Antibody variants against a redoxin domain protein

The antibody Fv covers a surface of helices and loops on a redoxin domain protein from Acidobacteriota, where a tryptophan and several other nonpolar side chains lie among charged ones.

Target sequence: MLVGAAAAADRQAVRADLQPPAERKAAPEFALRDSSGRSVSLKKFRGKVVLLDFWALWCHGCKEEIPWFVEFQRKYGSKGLTVVGVSLDEEGWKVVRPFLAKASIPYRILLGNEATAKKYGTENMPDAFLIDRHGRIAATYVGLVDRGNVEANLRTMLNAD

Starting Fv: VH: EVQLVQSGAEVKKPGSSVKVSCKASGGSLSGVPVSWVRQAPGQGLEWMGVILAEHGLTNYAQKFQGRVTITADESTSTAYMELSSLRSEDTAVYYCARTAEYGFTFESWGQGTLVTVSS VL: NFMLTQPHSVSESPGKTVTISCTRSSGDIEKNTVQWYQQRPGSAPTTVIYENNKRPSGVPDRFSGSIDSSSNSASLTISGLKTEDEADYYCQSFDHFRRAFVFGGGTKLTVL

Structure prediction before any mutation:
């Protein structure tokens, strides 16, 4: 007897294994604006583990992940995690700001662009990346993440030298 | 499972407009994209546009920009597609399709509405 | 803006295997998931493959999907072909920057 759990898993959750440090590639650099108009670059976060999340308002799965990432930022921020959301909404801050005001997101949200999305190869959403303290991609999630897997991986990365 | 039921077939004259409805049952149209896709006789599927009603977002294929309007009434779980300035080339079956909660798969399709444009 | 190109028709005998290709014109096929729909005459399309290689509940395991980066294409493979598989098949992806759904031109499968 098999497989009802497999059908459910097909709709929900992507897991990833951390790449060994020697196999990790540098995350593409960016400089993107936050809601205050300040330029924020990936280099700003050296020394921190970064959960980088590409999302958009019309992506239901993207929005389902946000409460989990809010919890991660609250729980692990003082331990060296920074969550960074990159909106791919074409309308920009006009539509993103009202959403952020309603959602009370405590981590940085930046307005993305096509060039940055192409560098990360993030044309399916949701997409998320775990980036280590040296700015290298340790894991890539294409689709709705398995919350427990992301949390286990980021804990491992936070405990590493 | 969400089921989509569309309004009935229509016969229209060139230059007029048509408005096709698409009512959801067993679920909501809010929170996921809803598209309209048409199929002329003997032809393939042609995407016309999309609405995400929760955030007031629409987008239309360039071919239909200026002639198509997609709206939704969340209180009745109904989406609408209106196509104006009809021509004989607009004779087609018009489908509504609801995206799955995850990804960009059309998980639910309406039964289709035949619109015939004849002089 | 990319296009998806499919062969106009394919045919094969019952019990055999057929593969329908879907080639992306620009950008990498891996960048957007590919869905496959079956459409029988007079009916709305139904999903047979989503997210490149996943089957919805109720779709037989003789339907499979794959991606080939070297040819920049997706494929729908139907093994153990049955006469009931005779239908039109469409591939589809979503371009999130244009917020546009892209369909292939469709493939008529004939089971002889």
């Amino acid at each position: 007897m098999l497989v009802g759990a497999a059908a459910a898993a097909d709709r929900q959750a992507v897991r990833a294994d951390l790449q060994p440090p020697a196999e990790r590639k540098a995350a593409p650099e960016f400089a993107l604006r936050d809601s205050s108009g300040r330029s924020v670059s990936l280099k700003k976060f050296r020394g921190k583990v970064v959960l980088l999340d590409f999302w958009a308002l019309w992506c239901h799965g993207c929005k389902e992940e946000i409460p989990w990432f809010v919890e991660f930022q609250r729980k692990y921020g003082s331990k060296g995690l920074t969550v960074v959301g990159v909106s791919l909404d074409e309308e920009g801050w006009k539509v993103v700001r009202p959403f952020l005001a309603k959602a009370s997101i405590p981590y940085r949200i930046l307005l993305g662009n096509e060039a940055t999305a192409k560098k990360y190869g993030t044309e399916n959403m949701p997409d998320a990346f775990l980036i280590d303290r040296h700015g290298r991609i340790a894991a890539t999630y294409v689709g709705l993440v398995d919350r427990g897997n992301v949390e286990a991986n980021l804990r491992t990365m936070l405990n590493a030298d | 499972e969400v089921q989509l039921v569309q309004s009935g077939a229509e016969v229209k004259k060139p230059g007029s407009s048509v408005k096709v409805s698409c009512k959801a049952s067993g679920g909501s149209l809010s929170g996921v994209p809803v598209s309209w896709v048409r199929q002329a006789p003997g032809q393939g599927l042609e995407w016309m546009g999309v609405i995400l009603a929760e955030h007031g977002l629409t987008n239309y294929a360039q071919k239909f920009q200026g002639r198509v309007t997609i709206t939704a009434d969340e209180s009745t779980s109904t989406a609408y597609m209106e196509l104006s300035s009809l021509r004989s080339e607009d004779t087609a079956v018009y489908y509504c399709a609801r995206t799955a909660e995850y990804g960009f798969t059309f998980e639910s399709w309406g039964q289709g509405t035949l619109v015939t444009v004849s002089s | 803006n990319f296009m998806l190109t499919q062969p106009h028709s394919v045919s094969e005998s019952p019990g055999k295997t057929v593969t329908i290709s879907c080639t992306r014109s620009s950008g990498d096929i891996e960048k957007n998931t590919v869905q496959w729909y079956q459409q029988r005459p007079g009916s709305a399309p139904t999903t047979v493959i989503y997210e490149n290689n996943k089957r919805p509940s109720g779709v037989p395991d003789r339907f499979s999907g794959s991606i080939d980066s070297s040819s920049n294409s997706a494929s729908l493979t139907i093994s153990g072909l049955k006469t009931e598989d005779e239908a039109d098949y469409y591939c589809q992806s979503f371009d999130h920057f244009r917020r546009a759904f892209v369909f292939g031109g469709g493939t008529k499968l004939t089971v002889l």

All structures and outcomes here are computed, and no experiment supports them. H: and L: mark the antibody's heavy and light chains, while target residues have no prefix; numbering is sequential along each chain. Each candidate is compared with the incumbent, the best design so far.

1. Q: What does leucine in place of H:Tyr102, in CDR-H3, do? A: The swap is computed to be unfavorable, and the start remains the incumbent. The tyrosine lies against Arg11, Gly61, Glu64 and Leu144 and hydrogen-bonds to Glu64. The candidate cannot be placed reliably, perhaps because leucine offers neither the broad ring nor the hydroxyl.

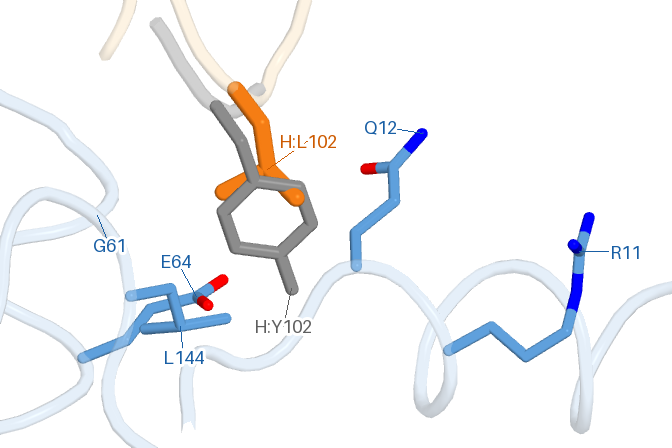
Leucine (orange) in place of H:Tyr102 (gray), with target Arg11, Gly61, Glu64 and Leu144 in blue. Only one of the repeated predictions is pictured each time, with dashes for its possible hydrogen bonds; some don't hold up in repeat predictions, and the text doesn't count them.

2. Q: How does phenylalanine in place of L:His96, in CDR-L3, fare? A: It brings a large predicted gain and is carried forward. Histidine contacts Trp58, Leu88, Glu123 and Met125 and hydrogen-bonds to the Glu123 backbone. Phenylalanine gives up that bond, keeps those neighbors and adds Asn124, while L:Phe97 trades Leu88 for Lys118. A nonpolar ring probably suits this largely hydrophobic patch better.

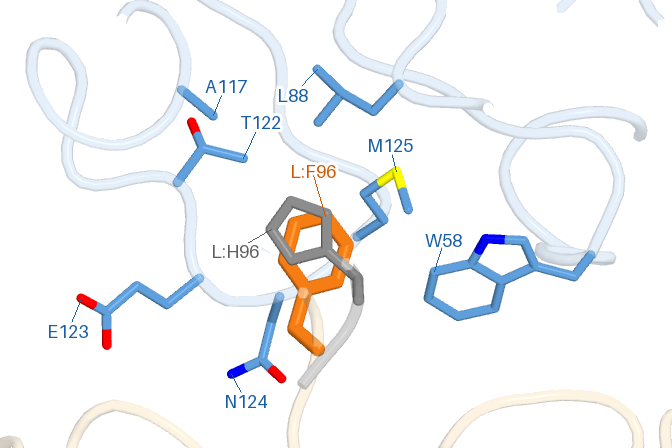
Phenylalanine in place of L:His96, with target Trp58, Leu88, Glu123, Asn124 and Met125.

3. Q: What follows from tyrosine in place of H:Leu57 (CDR-H2) together with arginine in place of L:Lys54 (CDR-L2)? A: The pair is predicted to be severely damaging and is dropped. The leucine rests against Glu91 and Val95, whereas the lysine only grazes Gln12. No dependable arrangement emerges for the candidate. Tyrosine may be too bulky here, but neither swap is tested alone.

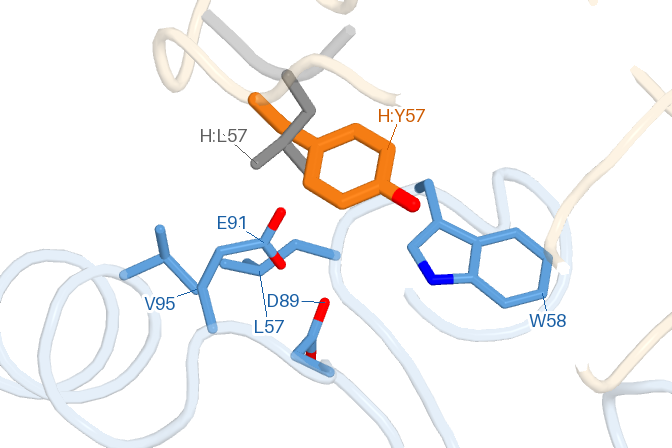
Tyrosine in place of H:Leu57, with target Leu57, Trp58, Glu91 and Val95.

4. Q: What about aspartate in place of H:Thr99 (CDR-H3) with alanine in place of L:Arg99 (CDR-L3)? A: This candidate comes out far behind in the prediction, and its placement is uncertain. The threonine has no persistent target contact, but the arginine leans on Trp58 and forms salt bridges with Glu90 and Glu91. Losing that charge pairing is a plausible cause, though the new aspartate may contribute.

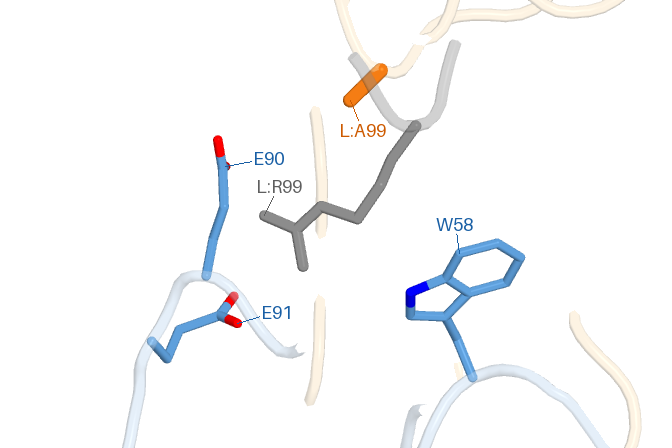
Alanine in place of L:Arg99, overlaid on the earlier design's pose, with target Trp58, Glu90 and Glu91.

5. Q: What happens with leucine in place of H:Pro33, in CDR-H1? A: It is predicted to be tolerated, without displacing the incumbent. Proline only brushes Trp58, and leucine makes fuller contact. Elsewhere, a backbone hydrogen bond from L:Lys31 to Asn124 and the salt bridge from L:Arg99 to Glu90 disappear, possibly offsetting the added packing.

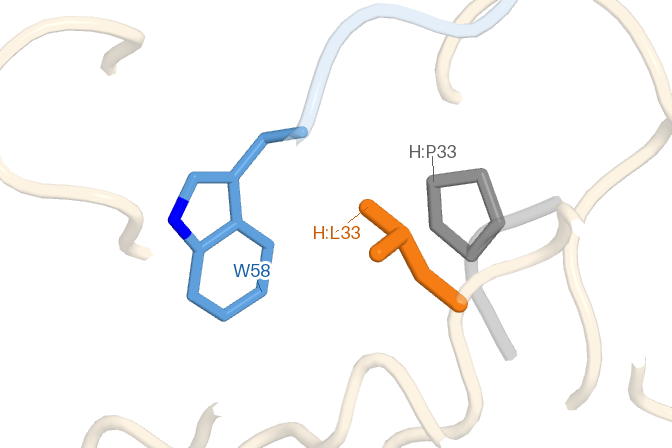
Leucine in place of H:Pro33, beside target Trp58.

6. Q: How does serine in place of L:Asn32, in CDR-L1, compare? A: It comes out about level in the prediction, so asparagine stays. Asparagine hydrogen-bonds to the Glu123 backbone, while the shorter serine makes no lasting contact. That bond therefore appears to contribute little.

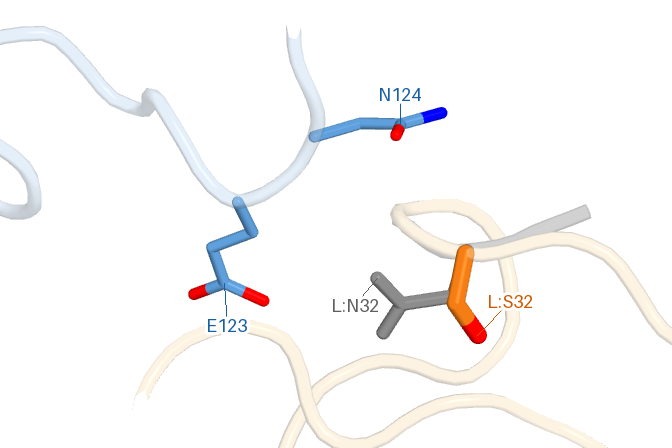
Serine in place of L:Asn32, with target Glu123 and Asn124.

7. Q: What is the effect of serine in place of L:Lys54, in CDR-L2? A: The swap is computed to be neutral and is not kept. A glancing contact with Gln12 gives way to one with Asp10. The antibody shifts, with L:Phe96 losing Glu123 and L:Phe97 losing Lys118. The lysine seems dispensable, which points toward the tyrosine in candidate 3 without clearing the arginine.

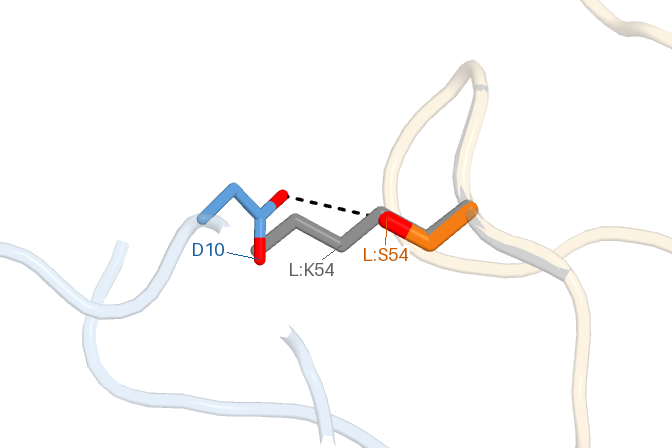
Serine in place of L:Lys54, near target Asp10, with the old binder overlaid on the new pose.

8. Q: What comes of lysine in place of H:Glu101 (CDR-H3) plus aspartate in place of L:Thr33 (CDR-L1)? A: The pair is predicted to stabilize the complex, and both swaps enter the incumbent. Glutamate only skims His60 and Gly61; lysine lies against His60 and forms a salt bridge with Glu64. Aspartate loses threonine's faint contact with Asn124, while H:Leu57 loses Glu91 and L:Phe96 loses Leu88. Reversing the charge near acidic Glu64 may help, but the two effects are not separated.

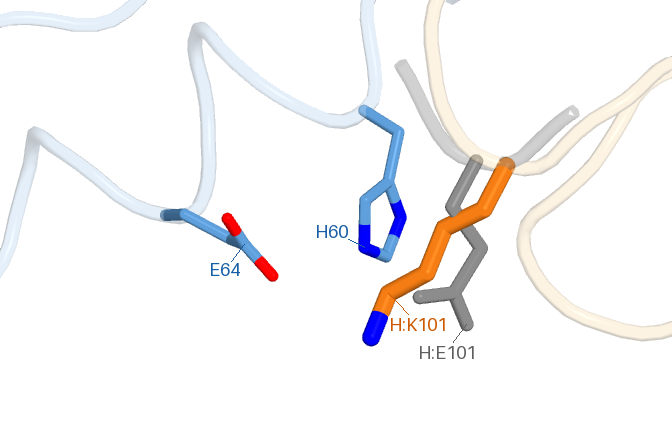
Lysine in place of H:Glu101, with target His60 and Glu64.

9. Q: How do isoleucine in place of H:Leu29 (CDR-H1) and tyrosine in place of H:Phe104 (CDR-H3) fare together? A: They are predicted to be advantageous, and both are carried forward. Neither leucine nor isoleucine engages the target consistently. Phenylalanine sits against Trp58, whereas tyrosine just grazes Trp58 and Asn124. L:Phe96 regains Leu88, but H:Lys101 loses its salt bridge. These contacts do not readily explain the gain.

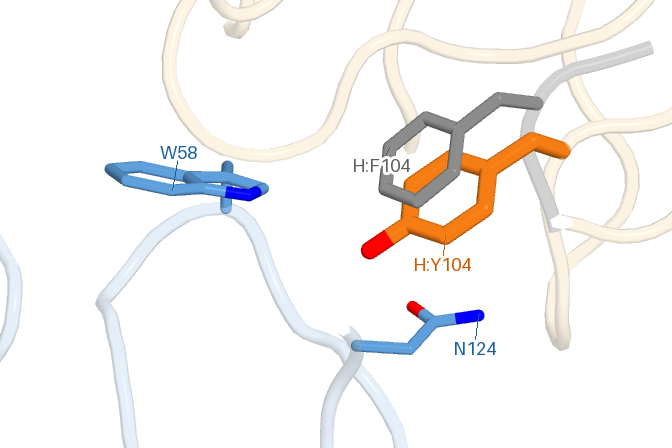
Tyrosine in place of H:Phe104, with target Trp58 and Asn124.

10. Q: What do methionine in place of L:Pro56 (CDR-L2) and tryptophan in place of L:Phe94 (CDR-L3) change? A: There is no clear predicted gain or loss, and the incumbent stands. Methionine meets Ala7 just as proline does, and neither aromatic residue keeps contact with the target. The added bulk apparently finds nothing new to hold.

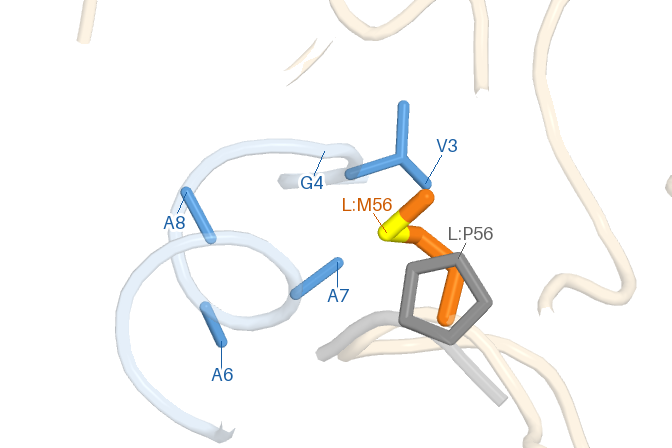
Methionine in place of L:Pro56, with target Ala6, Ala7 and Ala8.

11. Q: Where does leucine in place of L:Phe97 with asparagine in place of L:Arg98, both in CDR-L3, rank? A: The result is a large predicted loss. Phenylalanine lies across Glu114, Ala117, Lys118 and Glu123, while leucine only brushes Leu88, Glu114, Ala117 and Thr122. Asparagine gives up arginine's salt bridge with Glu114, and L:Phe96 trades Leu88 for Trp58. Looser packing and the missing charge could both matter.

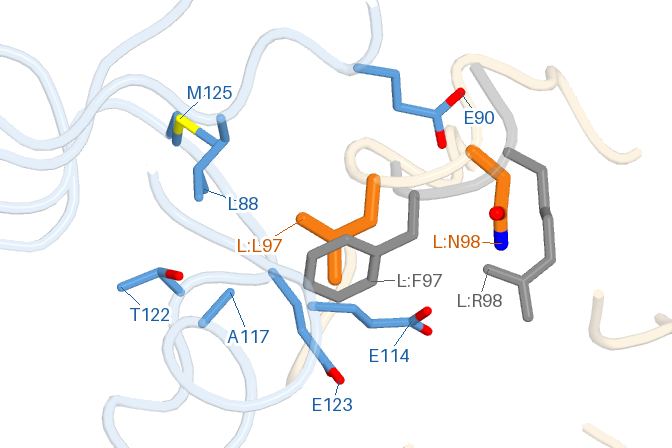
Leucine in place of L:Phe97 and asparagine in place of L:Arg98, with target Leu88, Glu114, Ala117 and Glu123.

12. Q: What does phenylalanine in place of L:Asn32, in CDR-L1, do? A: It is predicted to destabilize the complex and is set aside. The ring rests on Glu123 instead of hydrogen-bonding to its backbone. L:Phe96 gains Ala56, but L:Phe97 loses Lys118 and Glu123. Since serine loses the same bond without evident cost, the likelier cause is bulk disturbing the nearby packing.

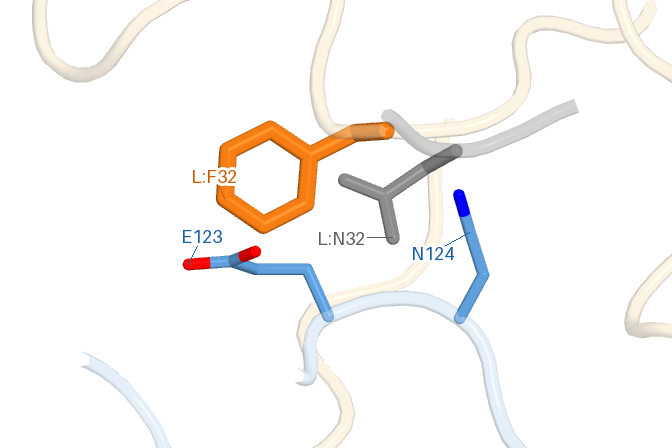
Phenylalanine in place of L:Asn32, with target Glu123 and Asn124.

13. Q: How does phenylalanine in place of L:Tyr50, in the framework, compare? A: The swap is predicted to be tolerated but offers no advantage, so tyrosine stays. The ring's contact moves from Ala9 to Ala7. Either aromatic seems to suit this alanine-rich stretch, with little need for the hydroxyl.

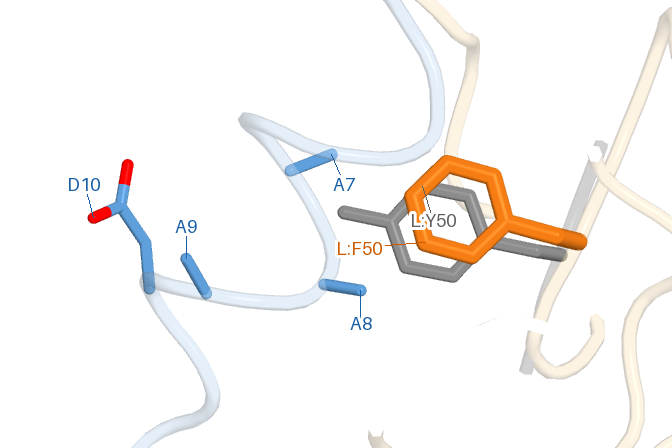
Phenylalanine in place of L:Tyr50, with target Ala7, Ala8, Ala9 and Asp10.

14. Q: What happens with alanine in place of H:His55 (CDR-H2) and glutamine in place of L:Phe96 (CDR-L3)? A: Together they are computed to be strongly unfavorable. The histidine contacts target Leu57 and Phe99 and hydrogen-bonds to Lys63; alanine scarcely reaches Leu57. Phenylalanine covers Leu88, Glu123, Asn124 and Met125, whereas glutamine meets Trp58 and Glu123 and hydrogen-bonds to the backbone of Thr122 and Glu123. The new bonds apparently cannot repay the losses, though neither swap can be blamed alone.

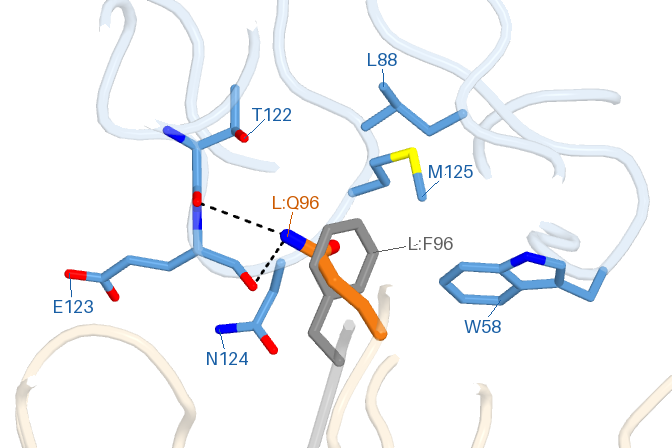
Glutamine in place of L:Phe96, with target Trp58, Leu88, Thr122, Glu123 and Met125.

15. Q: What is the effect of glutamine in place of L:Phe97, in CDR-L3? A: It comes out far behind in the prediction. The ring spans Glu123 and the helix residues Glu114, Ala117 and Lys118, and with glutamine no trustworthy binding geometry emerges. A flexible polar side chain probably cannot replace that flat nonpolar face.

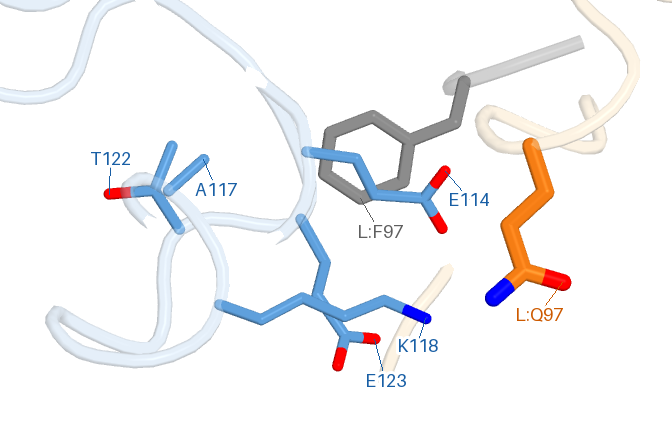
Glutamine in place of L:Phe97, overlaid on the earlier design's pose, with target Glu114, Ala117, Lys118 and Glu123.

The best design overall is candidate 9, which comes out far ahead of the start in the prediction and has a confidently modelled interface. It carries L:Phe96, H:Lys101, L:Asp33, H:Ile29 and H:Tyr104.

Final Fv: VH: EVQLVQSGAEVKKPGSSVKVSCKASGGSISGVPVSWVRQAPGQGLEWMGVILAEHGLTNYAQKFQGRVTITADESTSTAYMELSSLRSEDTAVYYCARTAKYGYTFESWGQGTLVTVSS VL: NFMLTQPHSVSESPGKTVTISCTRSSGDIEKNDVQWYQQRPGSAPTTVIYENNKRPSGVPDRFSGSIDSSSNSASLTISGLKTEDEADYYCQSFDFFRRAFVFGGGTKLTVL

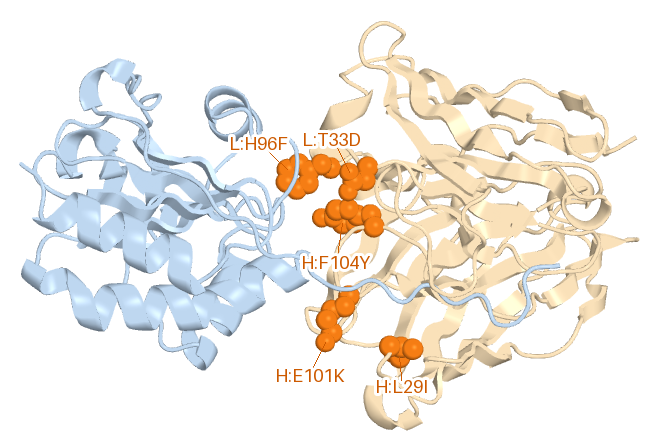
The whole final complex, with the target pale blue, the binder pale orange and side chains that differ from the start as orange spheres.

Against this target, the predictions favor aromatic side chains at three positions tested by single swaps: L:Phe96 on the nonpolar patch around Leu88 and Met125, L:Phe97 on the helix bearing Ala117, and H:Tyr102 beside Glu64.

Evidence from paired swaps is less direct. It favors positive charges near the target's glutamates, with L:Arg99 at Glu90 and Glu91, L:Arg98 at Glu114, and H:Lys101 on His60 near Glu64. It also supports keeping the ring of H:His55 against target Leu57 and Phe99, and the aliphatic H:Leu57 against Val95.

The predictions disfavor polar replacements for the two CDR-L3 phenylalanines, leucine in place of H:Tyr102, and a bulky ring in place of L:Asn32. Peripheral positions such as L:Tyr50, L:Lys54 and L:Pro56 appear more forgiving. Around Glu123, well-fitted nonpolar packing is expected to matter more than hydrogen bonds to the target's backbone.